# Editing a nanobody against a Kosmotoga anti-sigma-factor antagonist

The target, an anti-sigma-factor antagonist from Kosmotoga (possibly one domain of it): MIKELVIDQDRFTASSCSELLSTIEKLTDFDILALNMKNVQLIDSSGVATLLILRRKLEFKGKRLVILSPTPNVKRVFMIMGINKVLEIVDNLSEVSDNREKK

The starting binder, a 120-residue nanobody: QVKLQQSGGGLVQPGGSLRLSCAASESNSTFEMYGWYRQAPGNQRELVATIYGNDETEYADSVKGRFTISRDNAKNTVYLQMNNLEPGDTAVYYCNLWPFASYTPLEDYWGQGTQVTVSS

Modelled complex:
């Protein structure tokens, strides 16, 4: 089951990240968290660190993180930093394999 | 480039204890995330414990209360203290490091693996 969470901030930085992690700790009944970043225009190194921490927290629960619809500017940062090699990034939910037998 | 050197595994009886060590050749302590993974034969690699850059720790449910991750920044070393070991803890254990994000492109590093065997 895919749970979509829309980031409604245009900047994803250290000051915005603790609230996100707290929100996600309360979510239940999903296998895949799709973090919709369509509104995010800027991400810094603290924002990238938050995504890696979030992936680790979900990994403890046997759950997947997918980054959904990053803007061109954010996608460019991801490509430069190599984030596309460590995070699953898609432009729409139809690209996400909802395959629990992927194990 | 960072090299991770592991030590401390071995054979132990059920109920016993072991301490694993993982020494990093260098570290930038402003953002680092260490983890311990394990892999038993025929199974997928499993995340067991993590220590985040702010020293917050997190554990898999199967090891909570028995395992403790810690680090010594002066030695660039992370540890996994494993108590009350069970046969199901038998695996090769790997340390993992995500270094400070100033490195581009971003990549993680893995230790060589340490066998832990719990048998009567």
């Amino acid at each position: 089951m895919i749970k979509e969470l829309v980031i409604d901030q245009d900047r994803f930085t250290a000051s915005s990240c603790s609230e996100l992690l707290s929100t996600i700790e309360k979510l239940t009944d999903f296998d895949i968290l799709a973090l919709n970043m369509k509104n995010v225009q800027l991400i810094d190194s603290s924002g990238v660190a938050t995504l890696l921490i979030l992936r680790r927290k979900l990994e403890f629960k046997g759950k997947r993180l997918v980054i959904l619809s990053p803007t061109p500017n954010v996608k460019r940062v991801f490509m430069i930093m190599g984030i596309n090699k460590v995070l699953e990034i898609v432009d729409n939910l139809s690209e996400v394999s909802d395959n629990r037998e992927k194990k | 480039q960072v090299k991770l050197q592991q030590s401390g595994g071995g054979l132990v009886q059920p109920g016993g204890s072991l301490r694993l060590s993982c020494a990093a050749s260098e570290s930038n302590s402003t953002f680092e995330m260490y983890g311990w993974y394990r892999q038993a034969p025929g199974n997928q690699r499993e995340l067991v414990a993590t220590i985040y850059g702010n020293d917050e720790t997190e554990y898999a449910d199967s090891v909570k209360g028995r395992f403790t991750i810690s680090r010594d920044n002066a030695k660039n070393t992370v540890y996994l203290q494993m108590n009350n070991l069970e046969p199901g803890d038998t695996a090769v254990y790997y340390c993992n490091l995500w270094p400070f994000a100033s490195y581009t492109p971003l990549e993680d590093y893995w230790g060589q693996g340490t066998q832990v065997t719990v048998s009567s």

The site was mostly helical. Target Ala49, Leu52, Ile53, Met81, Ile83 and Val86 offered a hydrophobic surface, next to a more charged stretch where Arg56, Lys57 and Glu59 lay beside Phe60. The nanobody met it with all three CDRs and part of its framework. Numbering runs sequentially along each chain and follows no antibody scheme.

Every structure and binding outcome here was computed, and none was measured.

## Step 1: Y52F+L106N

Predicted binding by the Y52F+L106N variant trailed far behind that of the starting design. In CDR2, Tyr52 had rested on target Ile53 and Arg56. In CDR3, Leu106 had touched target Leu52 and Ile83 and shared a backbone hydrogen bond with Met81. The variant could not be placed reliably. A polar asparagine may suit that greasy patch poorly, but the tyrosine hydroxyl was lost at the same time.

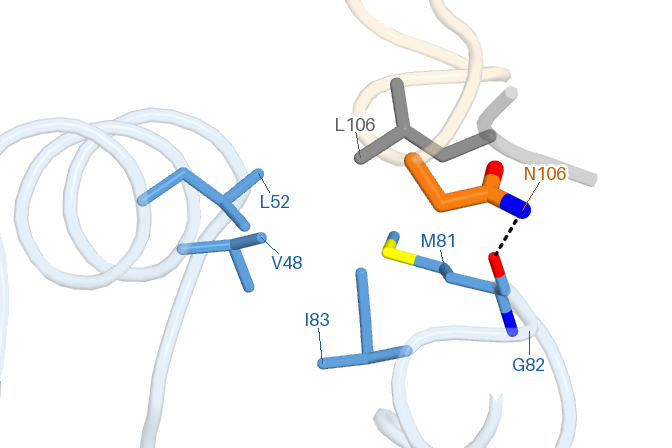
L106N, with the old side chain in gray, the new one in orange, and target residues including Leu52, Met81 and Ile83 in blue. Each close-up shows one of several predicted models, with close polar atoms joined by dashes; the text counts only contacts that most of the models share.

## Step 2: E56H

One would expect the E56H variant to bind far more weakly than the working design, which was still the starting sequence. Glu56 in CDR2 had formed a salt bridge with target Lys57, and with histidine no convincing complex emerged. A mostly neutral ring is probably a poor substitute for that carboxylate.

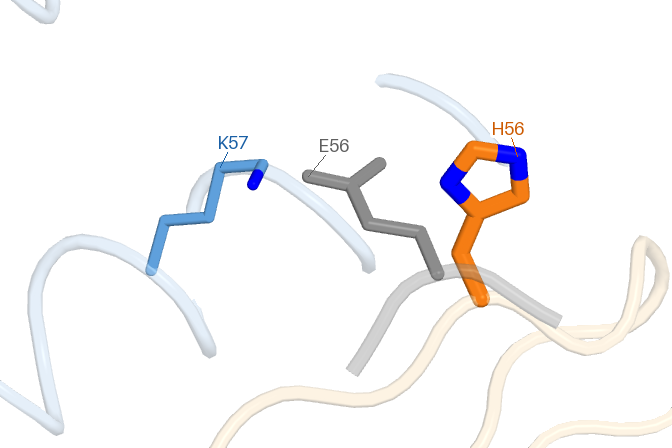
E56H beside target Lys57.

## Step 3: M33W+E56Y

The M33W+E56Y variant was predicted to show much weaker binding than the working design. Met33 in CDR1 had lain across target Leu52, Ile53 and Arg56, whereas the variant had no dependable binding mode. Tryptophan may have crowded the helix, and tyrosine could not supply the charge that paired with target Lys57. Either edit could have been responsible.

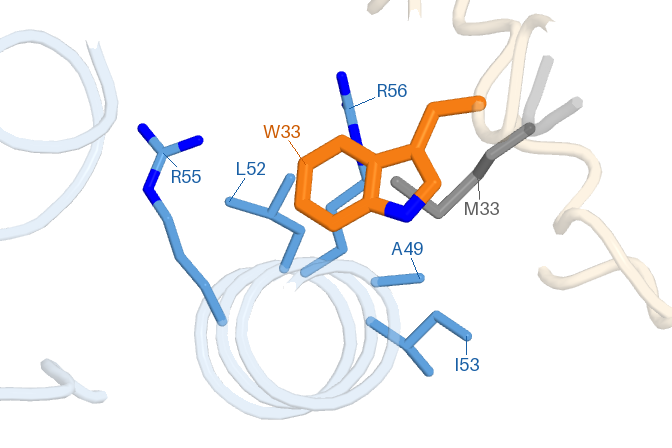
M33W with target Leu52, Ile53 and Arg56.

## Step 4: T50L

The T50L variant was predicted to badly underperform the working design. Thr50 in CDR2 had hydrogen-bonded to target Arg56 while nestling against it and Phe60. With leucine, the binder's position became uncertain. The larger side chain has no hydroxyl, so both fit and hydrogen bonding may have suffered.

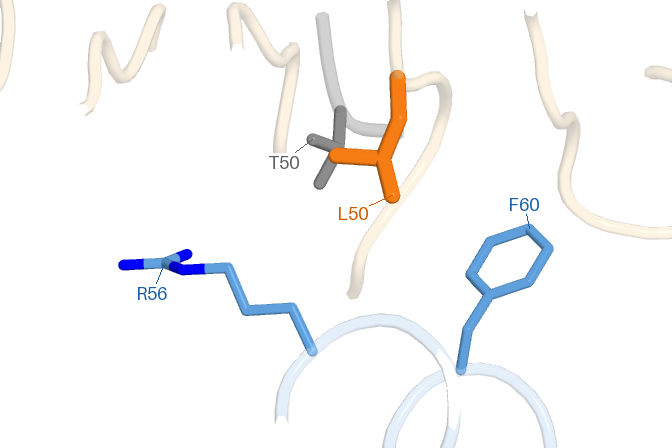
T50L next to target Arg56 and Phe60.

## Step 5: T50E+A101I

The T50E+A101I variant was expected to bind much less tightly than the working design, and it yielded no trustworthy pose. Glutamate looks attractive beside target Arg56, but it may be too long to reproduce threonine's hydrogen bond. Ala101 in CDR3 had only grazed target Met81, and the effect of enlarging it could not be separated out.

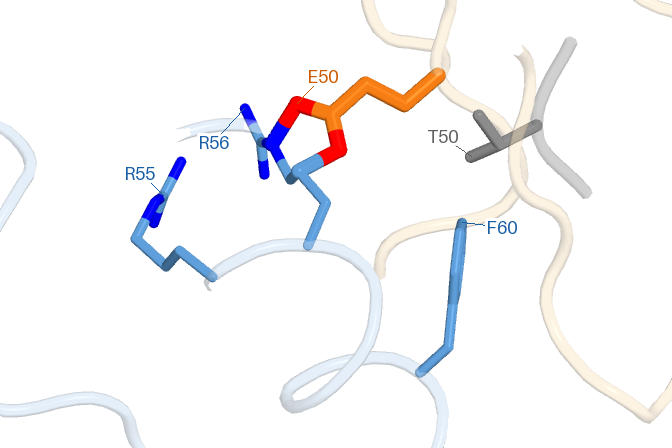
T50E with target Arg55, Arg56 and Phe60.

## Step 6: Y52D

When Y52D was modeled, the complex was strongly destabilized relative to the working design. The binder's tyrosine ring had covered target Ile53 and Arg56, and the aspartate variant found no clear placement. A negative charge near the arginine apparently could not make up for the lost ring.

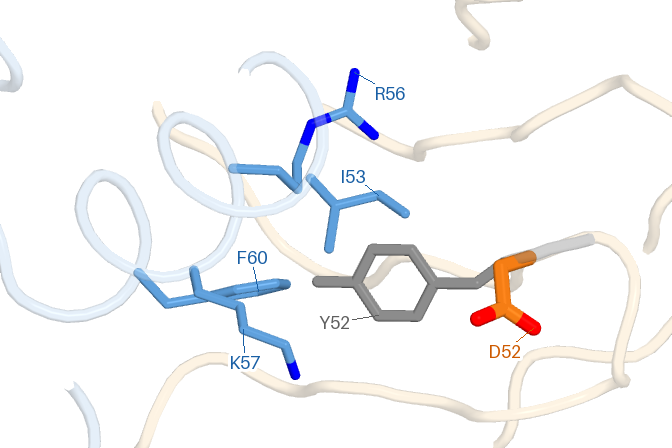
Y52D, laid onto the earlier design's pose, with target Ile53, Arg56, Lys57 and Phe60.

## Step 7: Y52F+Y59Q

Computed binding by the Y52F+Y59Q variant fell short of the working design's. Binder Phe52 kept the contacts with target Ile53 and Arg56 and added Lys57. CDR2 position 59 only brushed target Phe60 as either tyrosine or glutamine, and binder Ala60 gained a contact with that same ring. These contacts did not explain the decline.

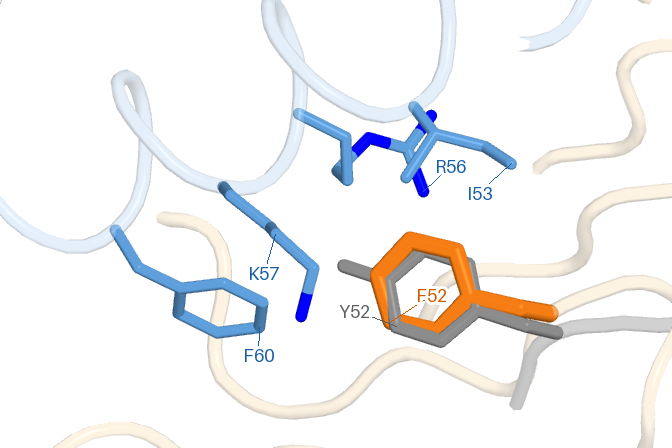
Y52F among target Ile53, Arg56, Lys57 and Phe60.

## Step 8: Y52G+N96E

One would expect the Y52G+N96E variant to hold the target far more weakly than the working design. Glycine removed the ring that lay on target Ile53 and Arg56, while glutamate replaced CDR3 Asn96, a hydrogen-bond partner of that arginine. No reliable complex resulted, perhaps because two of the arginine's partners changed at once.

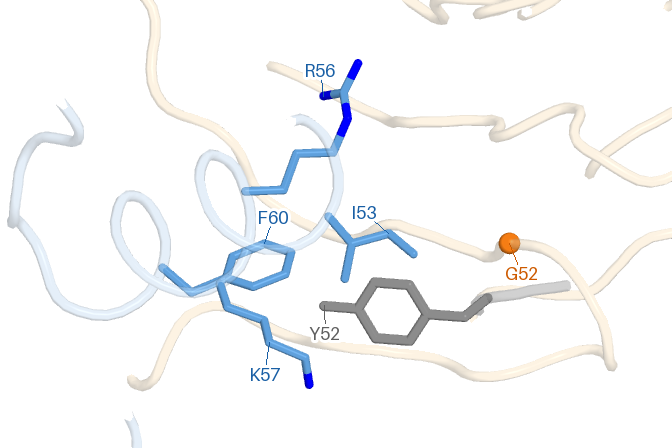
Y52G facing target Ile53, Arg56, Lys57 and Phe60.

## Step 9: Y52F

Y52F alone was predicted to give weaker binding than the working design. The phenylalanine again retained target Ile53 and Arg56 and reached Lys57. Elsewhere, binder Phe100 picked up target Ala49, and binder Arg45 came near the like-charged target Lys103. The hydroxyl seemed to matter, although no hydrogen bond to the target accounted for that.

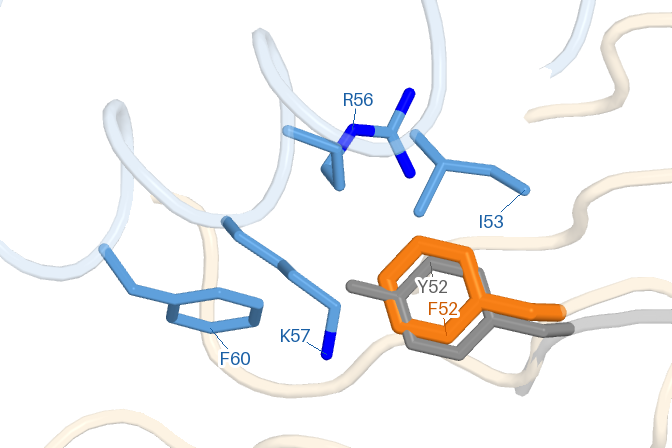
Y52F against target Ile53, Arg56, Lys57 and Phe60.

## Step 10: E58D

The binder with E58D was predicted to outbind the working design by a wide margin. Glu58 in CDR2 had made a salt bridge with target Lys57 and leaned on Phe60, but it also sat close to the negatively charged target Glu25. Aspartate, one methylene shorter, kept both useful contacts without that close approach, which probably relieved repulsion. Binder Tyr37 also gained contact with target Arg56, and binder Phe100 with target Ala49. E58D was carried forward.

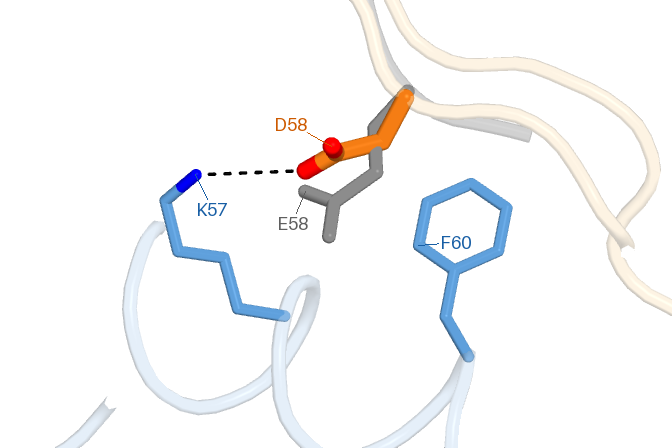
E58D beside target Lys57 and Phe60.

## Step 11: M33S+G35D

Adding M33S+G35D was expected to make the new working design bind much less tightly. Serine gave up most of the side chain that had spanned target Leu52, Ile53 and Arg56. CDR1 Gly35 had scarcely reached that arginine, and there may have been little room for an aspartate. With no credible pose, the blame could not be divided.

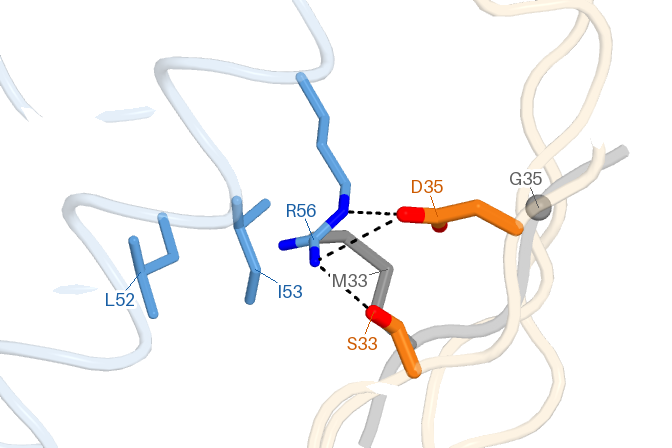
M33S+G35D with target Leu52, Ile53 and Arg56.

## Step 12: Y52F

When Y52F was modeled on the E58D working design, the complex was severely destabilized. Here binder Tyr52 had contacted target Ile53, Arg56 and Lys57, and the phenylalanine variant could no longer be positioned with confidence. This conservative edit looked costlier than before, for reasons the contacts did not reveal.

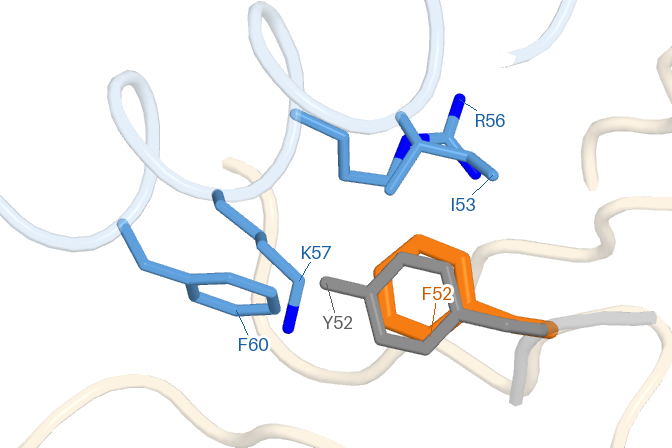
Y52F near target Ile53, Arg56, Lys57 and Phe60.

## Step 13: Y52S

Predicted binding by the Y52S variant lagged far behind that of the working design. Serine kept a hydroxyl but was probably too short to cover target Ile53, Arg56 and Lys57 as tyrosine had, and no firm pose emerged. Together with the phenylalanine results, this suggested that the position needs both ring and hydroxyl.

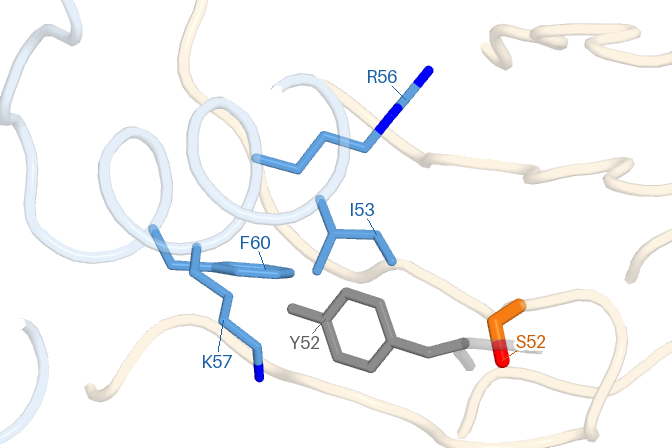
Y52S with target Ile53, Arg56, Lys57 and Phe60.

## Step 14: Y52P+N96T

One would expect the Y52P+N96T variant to bind far more weakly than the working design. Proline removed the aromatic contact with the target helix and may have distorted CDR2. Threonine may have been too short to keep binder Asn96's hydrogen bond to target Arg56. The modeled complex was too uncertain to check either idea.

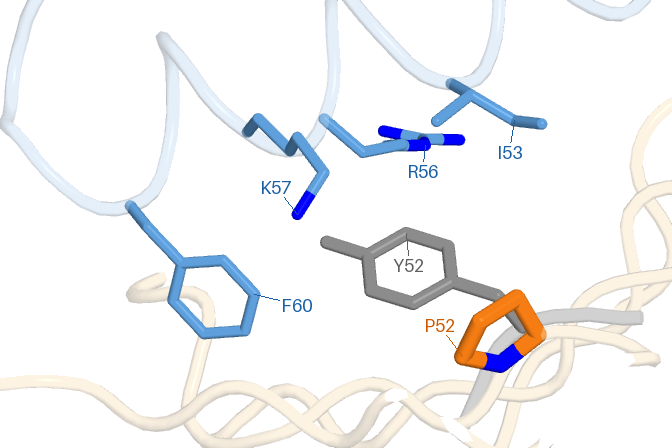
Y52P opposite target Ile53, Arg56, Lys57 and Phe60.

## Step 15: W98V+L106V

The W98V+L106V variant was predicted to show stronger binding than the working design. In CDR3, Trp98 had pressed on target Leu52 and Val86, whereas Val98 only skimmed Leu52 and Arg56. Binder Val106 kept leucine's contacts with target Met81 and Ile83, including the backbone hydrogen bond to Met81, and took over Leu52 and Val86.

Binder Phe31, Phe100 and Tyr103 gained contacts with target Ile53, Met81 and Asp44, respectively, while binder Tyr37 lost target Arg56. Two smaller side chains may have let the loops settle more closely, though neither edit was tested alone. Both joined E58D in the working design.

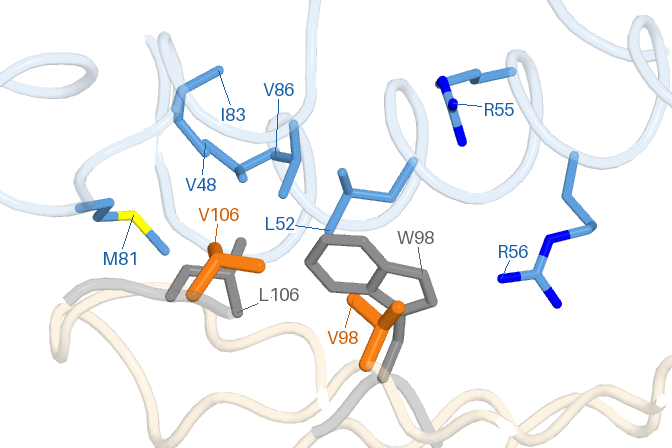
W98V+L106V with target Leu52, Arg56, Met81, Ile83 and Val86.

## Step 16: M33I+A101S

The binder with M33I+A101S was computed to underperform the working design by a long way. Ile33 touched target Leu52, Ile53 and Arg56 as methionine had, and binder position 101 had no lasting contact before or after. The losses came elsewhere: binder Phe31, Phe100 and Tyr103 came away from target Ile53, Leu52 and Asp44, respectively. Branched isoleucine may have shifted the fit, or serine may have altered CDR3.

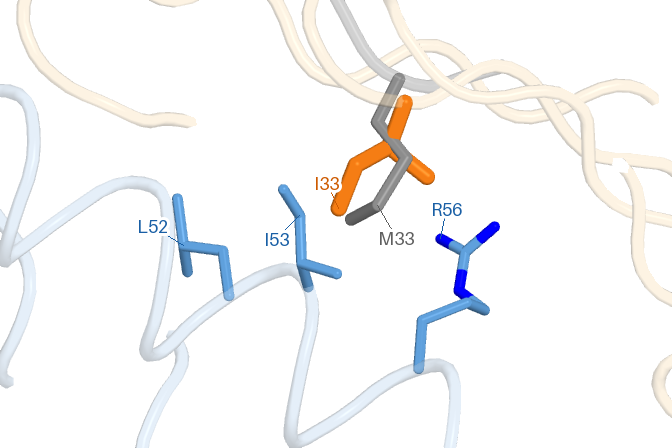
M33I against target Leu52, Ile53 and Arg56.

## Step 17: P99A+E107G

The P99A+E107G variant was expected to bind more tightly than the working design. CDR3 position 99 made no persistent target contact as proline or alanine. Binder Glu107 had only a glancing contact with target Lys85, and glycine had no steady partner. The contacts did not explain the gain, though both edits could give the loop more freedom to settle. Both were kept.

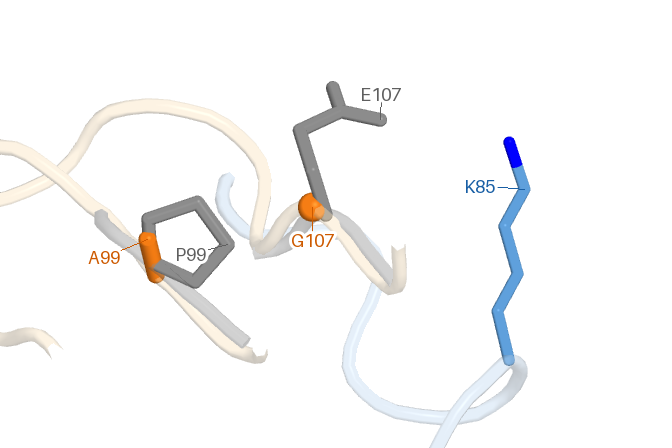
P99A+E107G with target Lys85.

## Step 18: Y34N

When Y34N was modeled, the complex was about as stable as that of the working design. This CDR1 position had only marginal contact with target Arg56 as either residue, which may be why it tolerated the change. The edit was not kept.

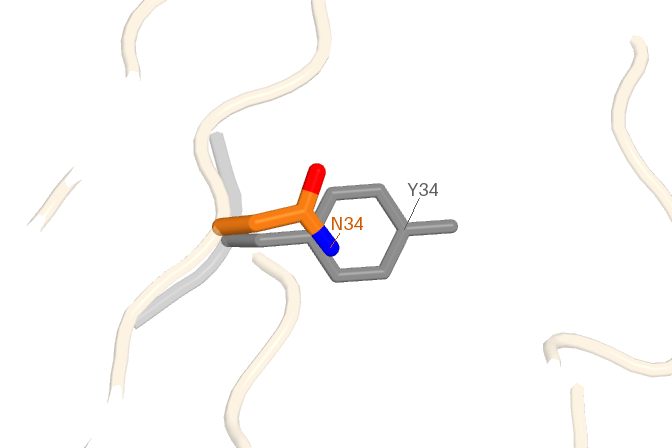
Y34N, with no target residue close enough to be drawn.

## The resulting design

The best design carried E58D+W98V+P99A+L106V+E107G. Its interface was modeled with confidence, and its predicted binding was far better than at the start.

Its sequence: QVKLQQSGGGLVQPGGSLRLSCAASESNSTFEMYGWYRQAPGNQRELVATIYGNDETDYADSVKGRFTISRDNAKNTVYLQMNNLEPGDTAVYYCNLVAFASYTPVGDYWGQGTQVTVSS

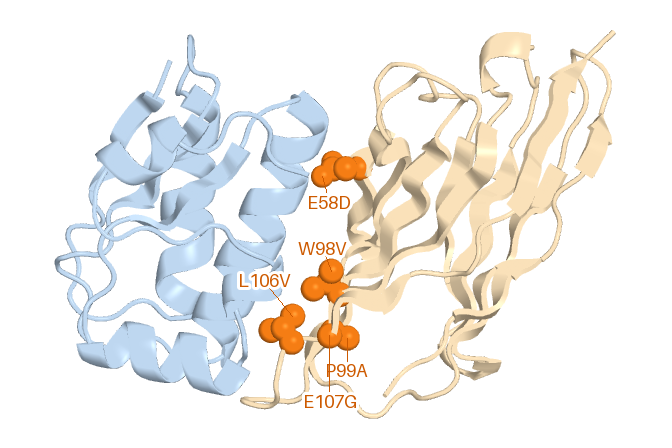
The whole final complex, with the target in pale blue, the binder in pale orange and side chains that differ from the start as orange spheres.

## What this target wants from a binder

On the charged stretch, the predictions favored small polar partners for target Arg56, namely binder Thr50 and Asn96, with Met33 and Tyr52 lying along the helix. They favored two carboxylates for target Lys57: binder Glu56 and the shorter Asp58, which stayed clear of target Glu25. Framework Tyr37 and Leu47, never varied, completed this side at target Glu59 and Phe60.

On the hydrophobic surface, the favored design used the rings of binder Phe31, Phe100 and Tyr103, together with a compact Val106 whose backbone bonded to target Met81. Smaller CDR3 residues were preferred at 98 and 106 and at 99 and 107, on evidence from paired edits only.

The predictions argued against replacing binder Tyr52, even with phenylalanine, against lengthening Thr50 and against removing the charge of Glu56. Every variant that lost binder Met33 or Asn96 also fared much worse, but each carried a second edit, so the case for keeping those two is less direct.